Designing a nanobody against a Bacillota cupin domain

The target was a cupin domain from Bacillota: MEIERRENANGGKGTIFVKRILNEEELNGKCKMFAEVTIPAGCSLGYHVHSRESETYYIVKGQGEYNDNGTTRIVNPGDRTFTPDGCGHGIANNTEEELVFMALIIPD

The starting nanobody, numbered sequentially rather than by an antibody scheme, was: EVQLLESGGGEVQPGGSLRLSCAASGFTFSSFGMSWYRQAPGKQREWVSTISDTGGTYYAESVKGRFTISRDNAKNTLYLQMSSLRAEDTAVYYCATRVIYRVPRGYRAKQYWGQGTLVTVKP

The predicted pose of the binder on its target:
């Protein structure tokens, strides 16, 4: 599986890496994305708002500073997030270690 | 009980300005992000702007450079300064917050909405 690099994703800092676990055929129109996201030390995925879809993160490794619709909190391995239609989120890695999470986008 | 009450709506000419306010109560205002949404007749409610608990601001592309979100944590009040208003900004504007509660085994979240304030930009 090929890893996509995203520079300054959604206005964030540095580079993030996205590894799509399922291709379009395997998603079968049921999900928009299922991916493993890696955020290196000092990098971030900027704040963005979802429309007619939801997104879930499941934290696998590292620690993130999660912006949940404007409310910040720390997320650790085993934590999950949920961003419904009309809400926004972002996540930053302000640590010295890489942050890894699974991302799932389900359309309405 | 969480309560959000918008005010400051009204009629305005194209190119004009309005300042919306939202008085908040029933939760620790400074601990949560606050947002504005709007709903034009016959359309889905759309996100306009968010200000975080730490003061970061975010805007929908359609309003960047024209609208400014701010908050006064001492007064438990959210603001939206709107300028360079256009006919397409005509809508009911809603104050909103997503309150996060700790529960055993995680978190629960609930979205709260105000009643809305009407902004009409004349043709």
């Amino acid at each position: 599986m090929e890893i996509e690099r995203r520079e300054n994703a959604n206005g964030g800092k540095g580079t993030i890496f996205v590894k799509r676990i399922l291709n379009e055929e395997e998603l079968n129109g049921k999900c928009k994305m299922f991916a493993e996201v890696t955020i290196p030390a000092g990098c971030s995925l900027g704040y963005h708002v979802h429309s007619r879809e939801s997104e879930t993160y499941y934290i696998v490794k590292g620690q993130g500073e999660y912006n949940d619709n404007g409310t910040t909190r720390i997320v650790n391995p085993g934590d999950r997030t949920f961003t419904p239609d009309g809400c926004g989120h972002g996540i930053a890695n302000n640590t010295e270690e890489e942050l890894v999470f699974m991302a799932l986008i389900i359309p309405d | 009980e969480v309560q959000l009450l918008e005010s400051g709506g009204g009629e305005v000419q194209p190119g004009g300005s309005l300042r919306l306010s939202c008085a908040a109560s029933g939760f620790t205002f400074s601990s949560f992000g606050m947002s504005w949404y709007r709903q034009a007749p016959g359309k889905q409610r759309e996100w306009v702007s968010t200000i975080s608990d730490t003061g970061g601001t975010y805007y929908a592309e359609s309003v960047k450079g024209r609208f400014t979100i701010s908050r006064d944590n001492a007064k438990n009040t959210l603001y939206l300064q709107m300028s360079s208003l256009r006919a397409e900004d005509t809508a009911v504007y809603y104050c909103a917050t997503r309150v996060i509660y700790r529960v055993p085994r995680g978190y629960r979240a609930k979205q709260y909405w105000g009643q809305g304030t009407l902004v009409t930009v004349k043709p």

All structures and binding outcomes here are computed predictions, with no measurements behind them.

The first mutant combined S31V, Y58G, I100F and Q111M. Binder Y58 had rested against target Y47 and hydrogen-bonded to N67, while I100 lay against target D68 and T71. S31 had grazed target T71, and Q111 target N69 and C87. Together the replacements greatly reduced predicted affinity. No reliable complex emerged. Losing the Y58 side chain was a plausible cause, but no replacement was tested alone.

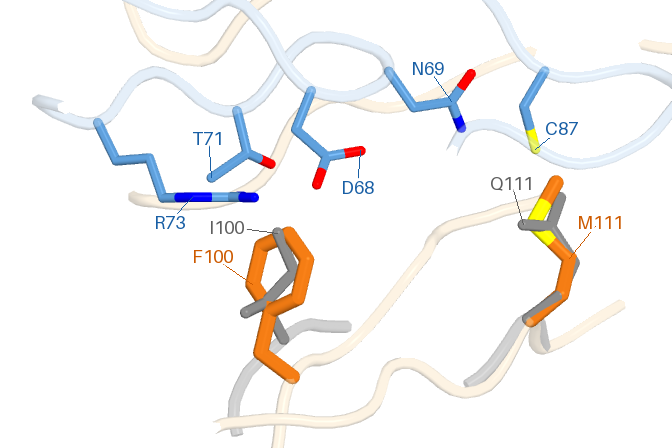
I100F and Q111M on the incumbent's pose near target D68, N69, T71, R73 and C87, with old side chains gray, new ones orange and target residues blue. Here and below, any dashes link polar atoms that lie close in one sampled model; the text counts only contacts that most of the models share.

The next mutant carried S31R, S35D, S52F and Y58R. Binder S31 and S35 had brushed target T71 and N69, respectively, S52 had sat against target G70, and Y58 had engaged target Y47 and N67. These mutations severely compromised computed affinity. The binder could not be placed with confidence, perhaps because of the new charges or the bulk of F52.

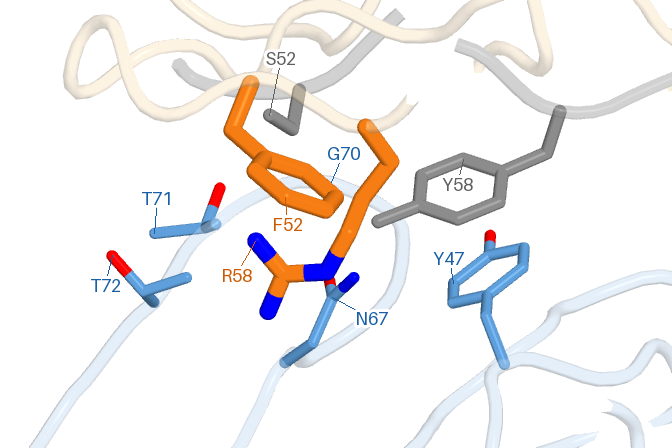
S52F and Y58R near target Y47, N67 and G70 to T72.

G33P, T50A, D53R and I100T came together. The binder's G33 backbone had hydrogen-bonded to target T71, and D53 to target G70 and T72. T50 had touched target Y47, and I100 target D68 and T71. The predicted verdict was strongly destabilizing for binding. The bound arrangement was uncertain. Proline lacks a backbone NH and arginine is much longer than aspartate, so either might have disturbed the hydrogen bonding.

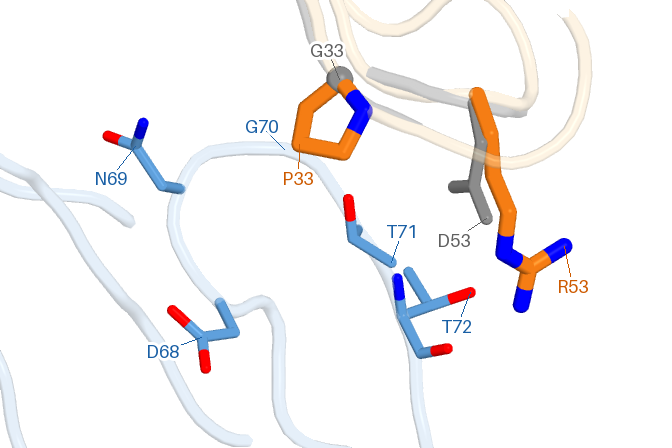
D53R and G33P on the incumbent's pose beside target D68 to T72.

Another mutant joined S35Q, S52Q, Y58M and R98A. Binder R98, in CDR3, had formed a salt bridge with target D68, contacted N69 and P84, and hydrogen-bonded to the F82 backbone. S35 had skimmed target N69, S52 had met G70, and Y58 had engaged Y47 and N67. So edited, the binder was expected to bind far less strongly. The glutamines gained hydrogen bonds to target N69 and T72, but A98 retained only target N69 and M58 only target Y47. The gains apparently could not repay the losses.

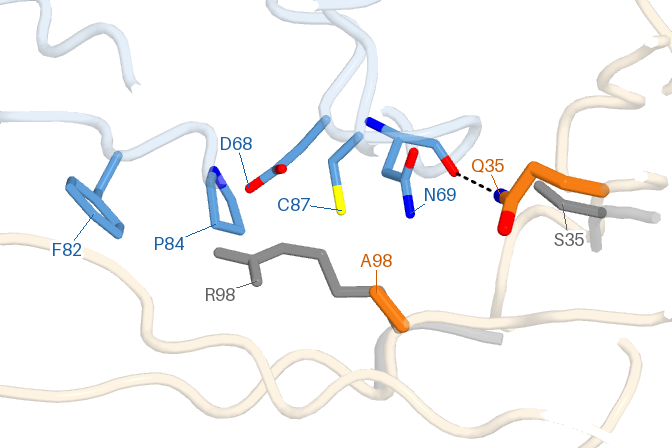
R98A and S35Q near target D68, N69, F82, P84 and C87.

R98W changed only the arginine that reached target D68, N69, F82 and P84. Beside the incumbent, still the starting design, this mutant was predicted to be much the weaker binder. It gave no dependable pose. A rigid indole probably fitted poorly where a flexible, charged chain had lain.

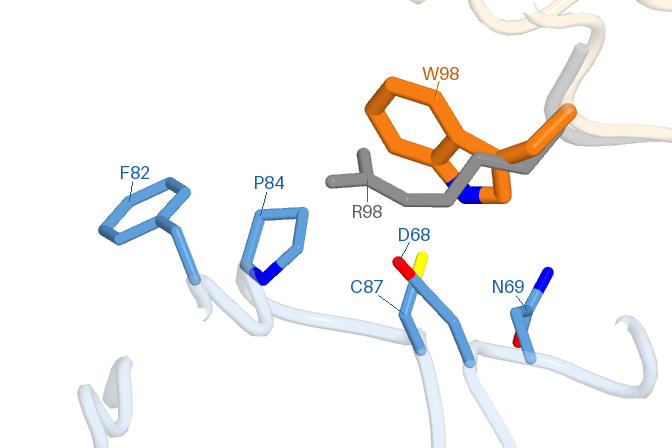
R98W on the incumbent's pose near target D68, N69, F82 and P84.

R98Q put a neutral amide among those same target residues. The replacement sharply reduced predicted affinity. With no trustworthy complex to inspect, the likely lesson was that polarity alone could not stand in for arginine's reach and charge.

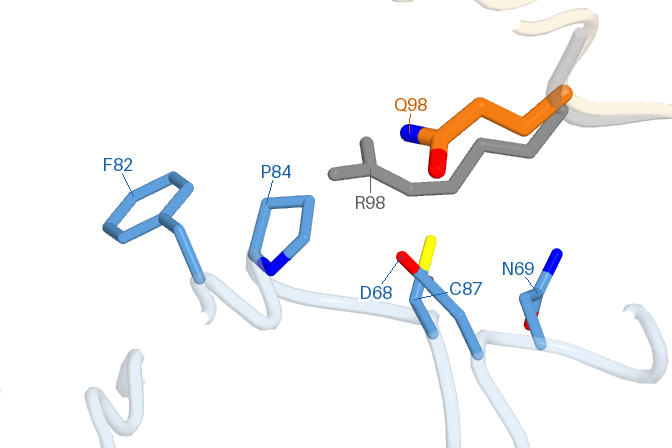
R98Q on the incumbent's pose near target D68, N69, F82 and P84.

G33D added an acidic side chain in CDR1, where the binder's backbone had hydrogen-bonded to target T71. The mutation badly compromised modelled affinity. The binding geometry was unresolved. Such a close backbone approach may have left no room for a side chain.

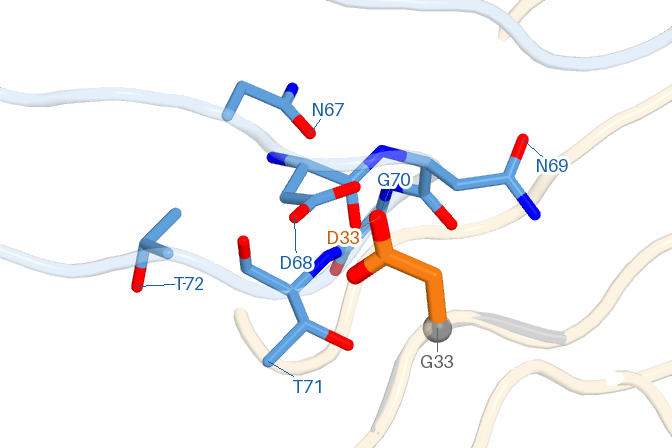
G33D on the incumbent's pose beside target N67 to T72.

A109G removed a methyl group from a CDR3 residue with no lasting target contact. The change was computed to stabilize binding, and the mutant became the incumbent. G109 made no persistent contact either, so contacts did not explain the gain, although glycine may have let the loop settle more easily.

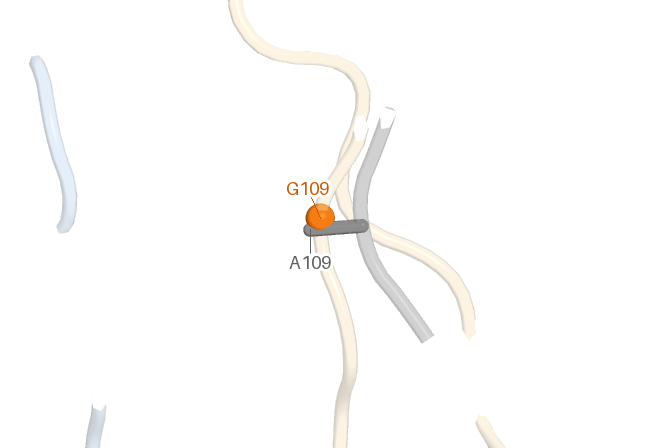
A109G, with no target residue near enough to draw.

Y107W enlarged the CDR3 aromatic ring that leaned on target R73. With this edit, the binder was expected to bind less strongly. W107 still met R73, and binder I100 now touched it too, so the contacts offered no clear reason for the decline.

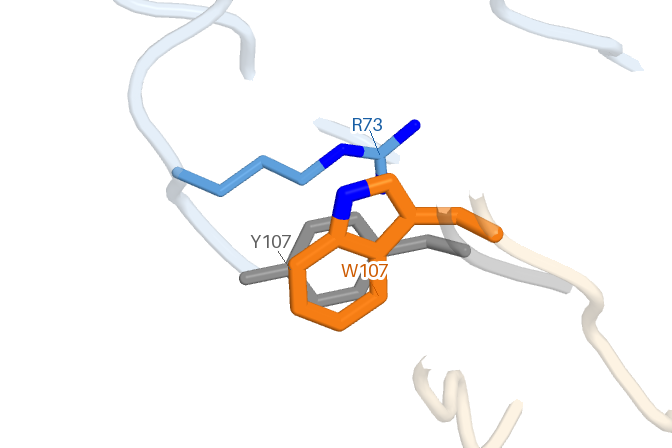
Y107W beside target R73.

G33Y replaced the glycine whose backbone, in this incumbent, hydrogen-bonded to target G70 and T71. The mutant was by far the weaker binder in the prediction. No convincing pose was found. Aspartate and tyrosine differ greatly, so their shared result suggested a need for glycine's small size or backbone freedom.

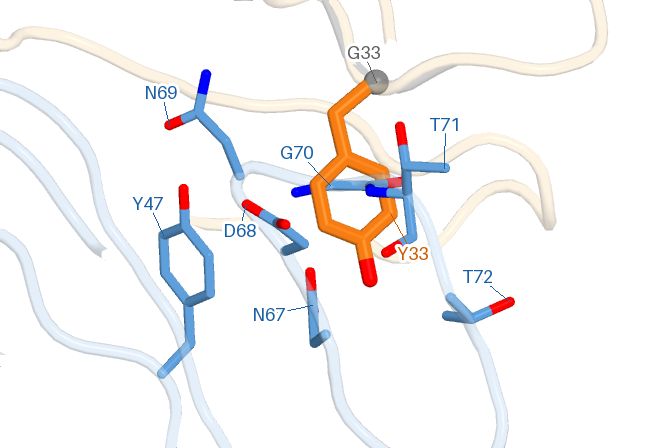
G33Y on the incumbent's pose near target Y47 and N67 to T72.

R98K kept the positive charge of the binder residue that paired with target D68 and lay against N69 and P84. The replacement reduced predicted affinity, though less drastically than tryptophan or glutamine had. K98 retained the salt bridge and hydrogen-bonded to the target's F82 backbone, but lost P84. Charge therefore seemed insufficient, and arginine's longer, flat-ended side chain probably mattered for packing.

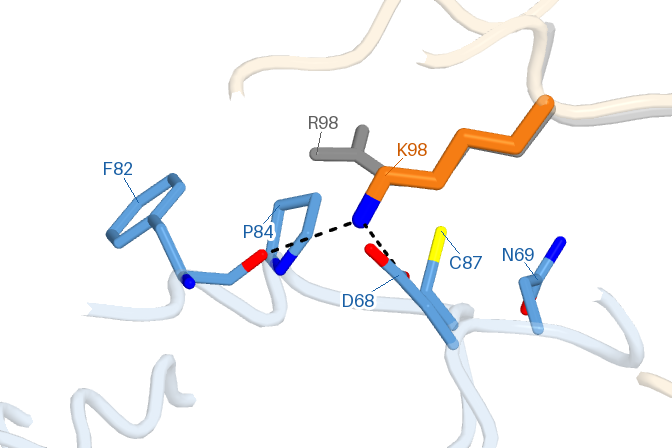
R98K near target D68, N69, F82, P84 and C87.

S52A removed the hydroxyl from the CDR2 residue resting on target G70. The mutation boosted computed affinity and joined A109G in the incumbent. A52 still sat against G70, where a small nonpolar group may have been cheaper to bury than a hydroxyl. Meanwhile the salt bridge from binder R98 to target D68 disappeared, suggesting that it was dispensable.

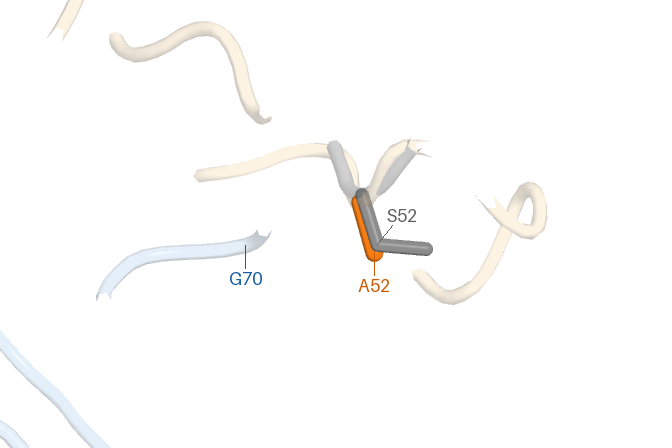
S52A beside target G70.

G33Y was then combined with T54H, R98L and Q111M. Binder G33 had bonded to target G70 and T71, and R98 had contacted target N69 and P84. T54 had only grazed target T72, and Q111 target N69 and C87. The computed verdict was heavily destabilizing for binding. No credible complex resulted. G33Y had been damaging alone and might have sufficed, though losing R98 was also suspect.

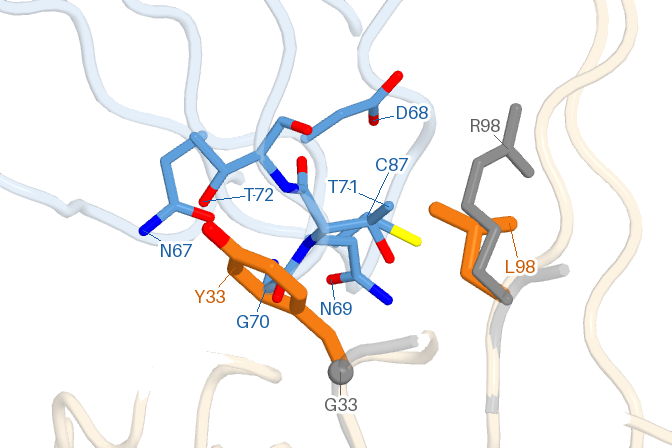
R98L and G33Y on the incumbent's pose near target N67 to T72 and C87.

V99I, V103G, R105S and Q111G all fell in CDR3. Of the old residues, only Q111 had even light contact, with target N69 and C87. The edited binder was expected to bind more strongly, and all four replacements entered the incumbent. G111 gave up that light contact, while S105 brushed target R80. The unchanged binder residues Y107 and R108 also reached R80, through a backbone hydrogen bond and packing, respectively. The loop had probably rearranged, but no single replacement could be credited.

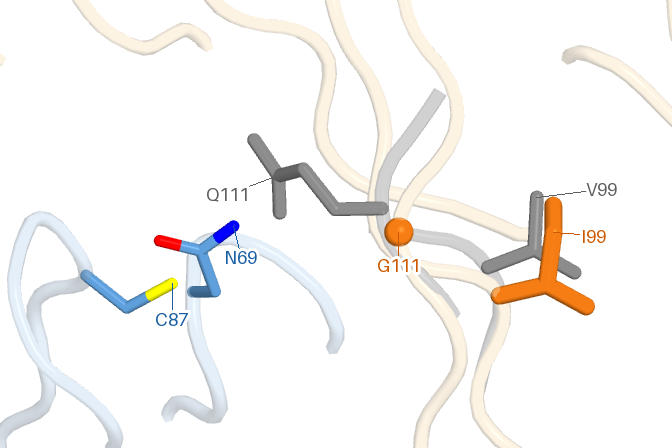
Q111G and V99I with target N69 and C87.

R108I replaced the CDR3 arginine that lay against target R80 despite their like charges. This mutant was predicted to be a much weaker binder than the incumbent. I108 had no stable contact, and the Y107 backbone bond to R80 vanished, although binder Q44 gained a hydrogen bond to target R52. Arginines can stack their flat ends, and such packing may have outweighed the repulsion and positioned the loop.

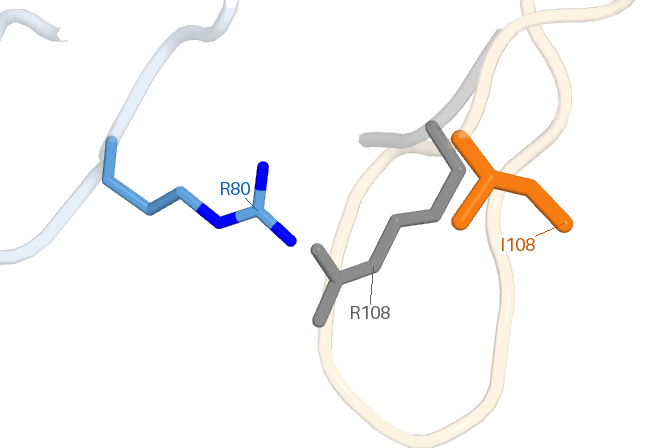
R108I beside target R80.

The following mutant carried G56S, R98K, Y101R and R108G. Binder G56 and Y101 had lacked steady contacts, whereas R98 had met target N69 and P84, and R108 target R80. The replacements greatly reduced modelled affinity. K98 formed a salt bridge with target D68 but missed P84, and both G108 and the Y107 backbone were disengaged from R80. S56 and R101 found no lasting partner. The losses echoed the single mutants at 98 and 108, making those positions the likelier causes.

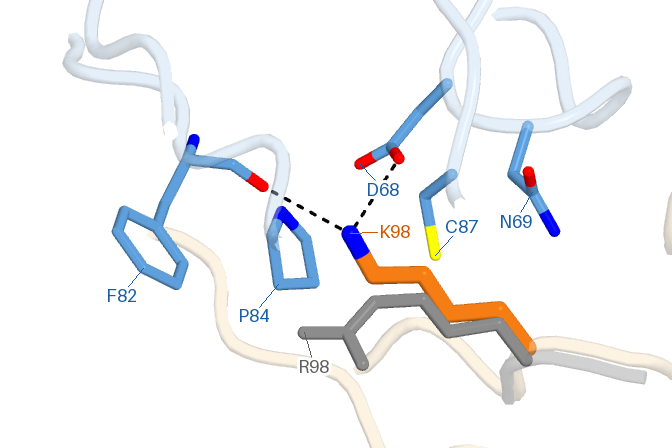
R98K with target D68, N69, F82, P84 and C87.

A52G, R98N, Y107S and R108K were made together. On the target, A52 had touched G70, R98 had met N69 and P84, Y107 had engaged R73 and R80, and R108 had leaned on R80. The mutations severely compromised predicted affinity. The binder's placement was uncertain. Every replacement shortened a contacting side chain, so packing may have suffered in several places.

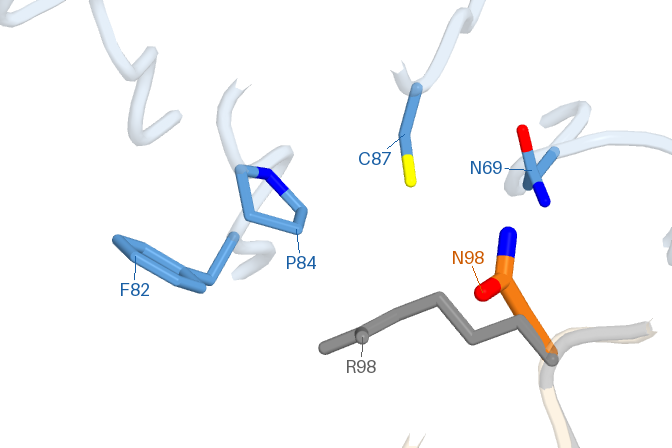
R98N on the incumbent's pose near target N69, F82, P84 and C87.

Another combination was S35D, T50L, D53S and R108L. Binder S35 had skimmed target N69, T50 had met target Y47, D53 had held target G70 to T72, and R108 had touched target R80. The predicted verdict was strongly destabilizing for binding. The binder shifted, none of the new residues kept a steady contact, and the hydrogen bonds from Y58 to target N67 and from Y107 to target R80 were lost. So broad a change could not be traced to one replacement.

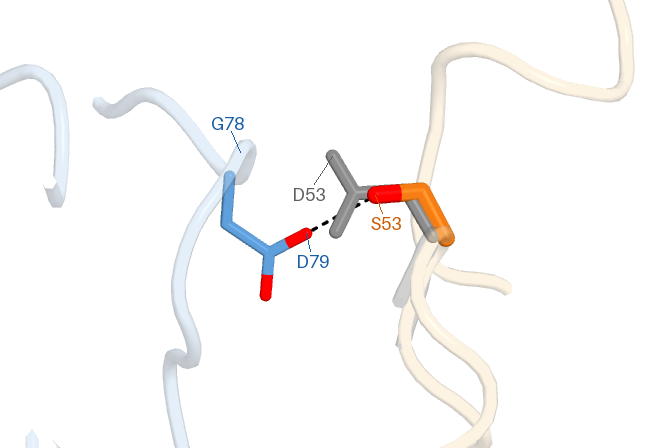
D53S near target G78 and D79, with the old binder laid onto the new pose.

Y107E put an acid in place of the binder tyrosine that rested on target R73 and bonded through its backbone to R80. With this replacement, the binder was expected to bind less strongly. E107 touched R73 without forming a salt bridge, the bond to R80 was gone, and binder G33 lost its backbone bond to target G70. Taken with Y107W, this suggested that tyrosine's particular shape suited the site better than extra bulk or a complementary charge.

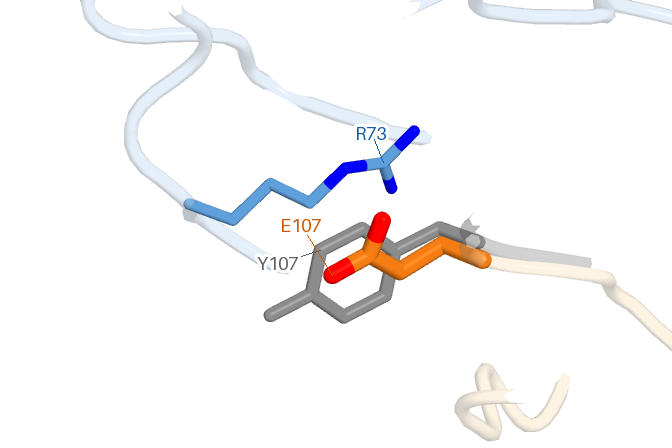
Y107E beside target R73.

The best design overall carried S52A, V99I, V103G, R105S, A109G and Q111G. It had a confidently modelled interface and was predicted to bind far better than the starting nanobody. Its sequence was: EVQLLESGGGEVQPGGSLRLSCAASGFTFSSFGMSWYRQAPGKQREWVSTIADTGGTYYAESVKGRFTISRDNAKNTLYLQMSSLRAEDTAVYYCATRIIYRGPSGYRGKGYWGQGTLVTVKP

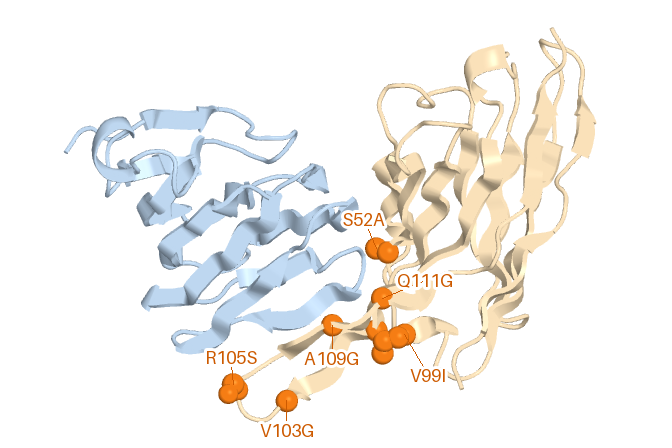
The final complex, with the target pale blue, the binder pale orange and side chains that differ from the start as orange spheres.

Against this target, the predictions favored a close approach to the stretch from G70 to T72. The binder achieved it with glycine at 33, a small residue at 52, where alanine beat serine, and hydrogen bonds from D53, while F32 and I100 lay against target T71. Around this core, binder T50 and Y58 met target Y47, Y58 bonded to target N67, and framework Y37 and W47 touched target G86 and V49. Of these binder positions, only 33 and 52 were tested singly, so the case for keeping the others rested mainly on their modelled contacts.

In CDR3, the predictions favored arginine at 98 against target N69 and P84, tyrosine at 107 against target R73, and arginine at 108 against target R80. They also favored glycine at 109 and, as a group, I99, G103, S105 and G111, all at positions with little direct contact. They argued against adding a side chain at 33, exchanging R98 even for lysine, putting tryptophan or glutamate at 107, or removing R108 merely because it faced a like charge.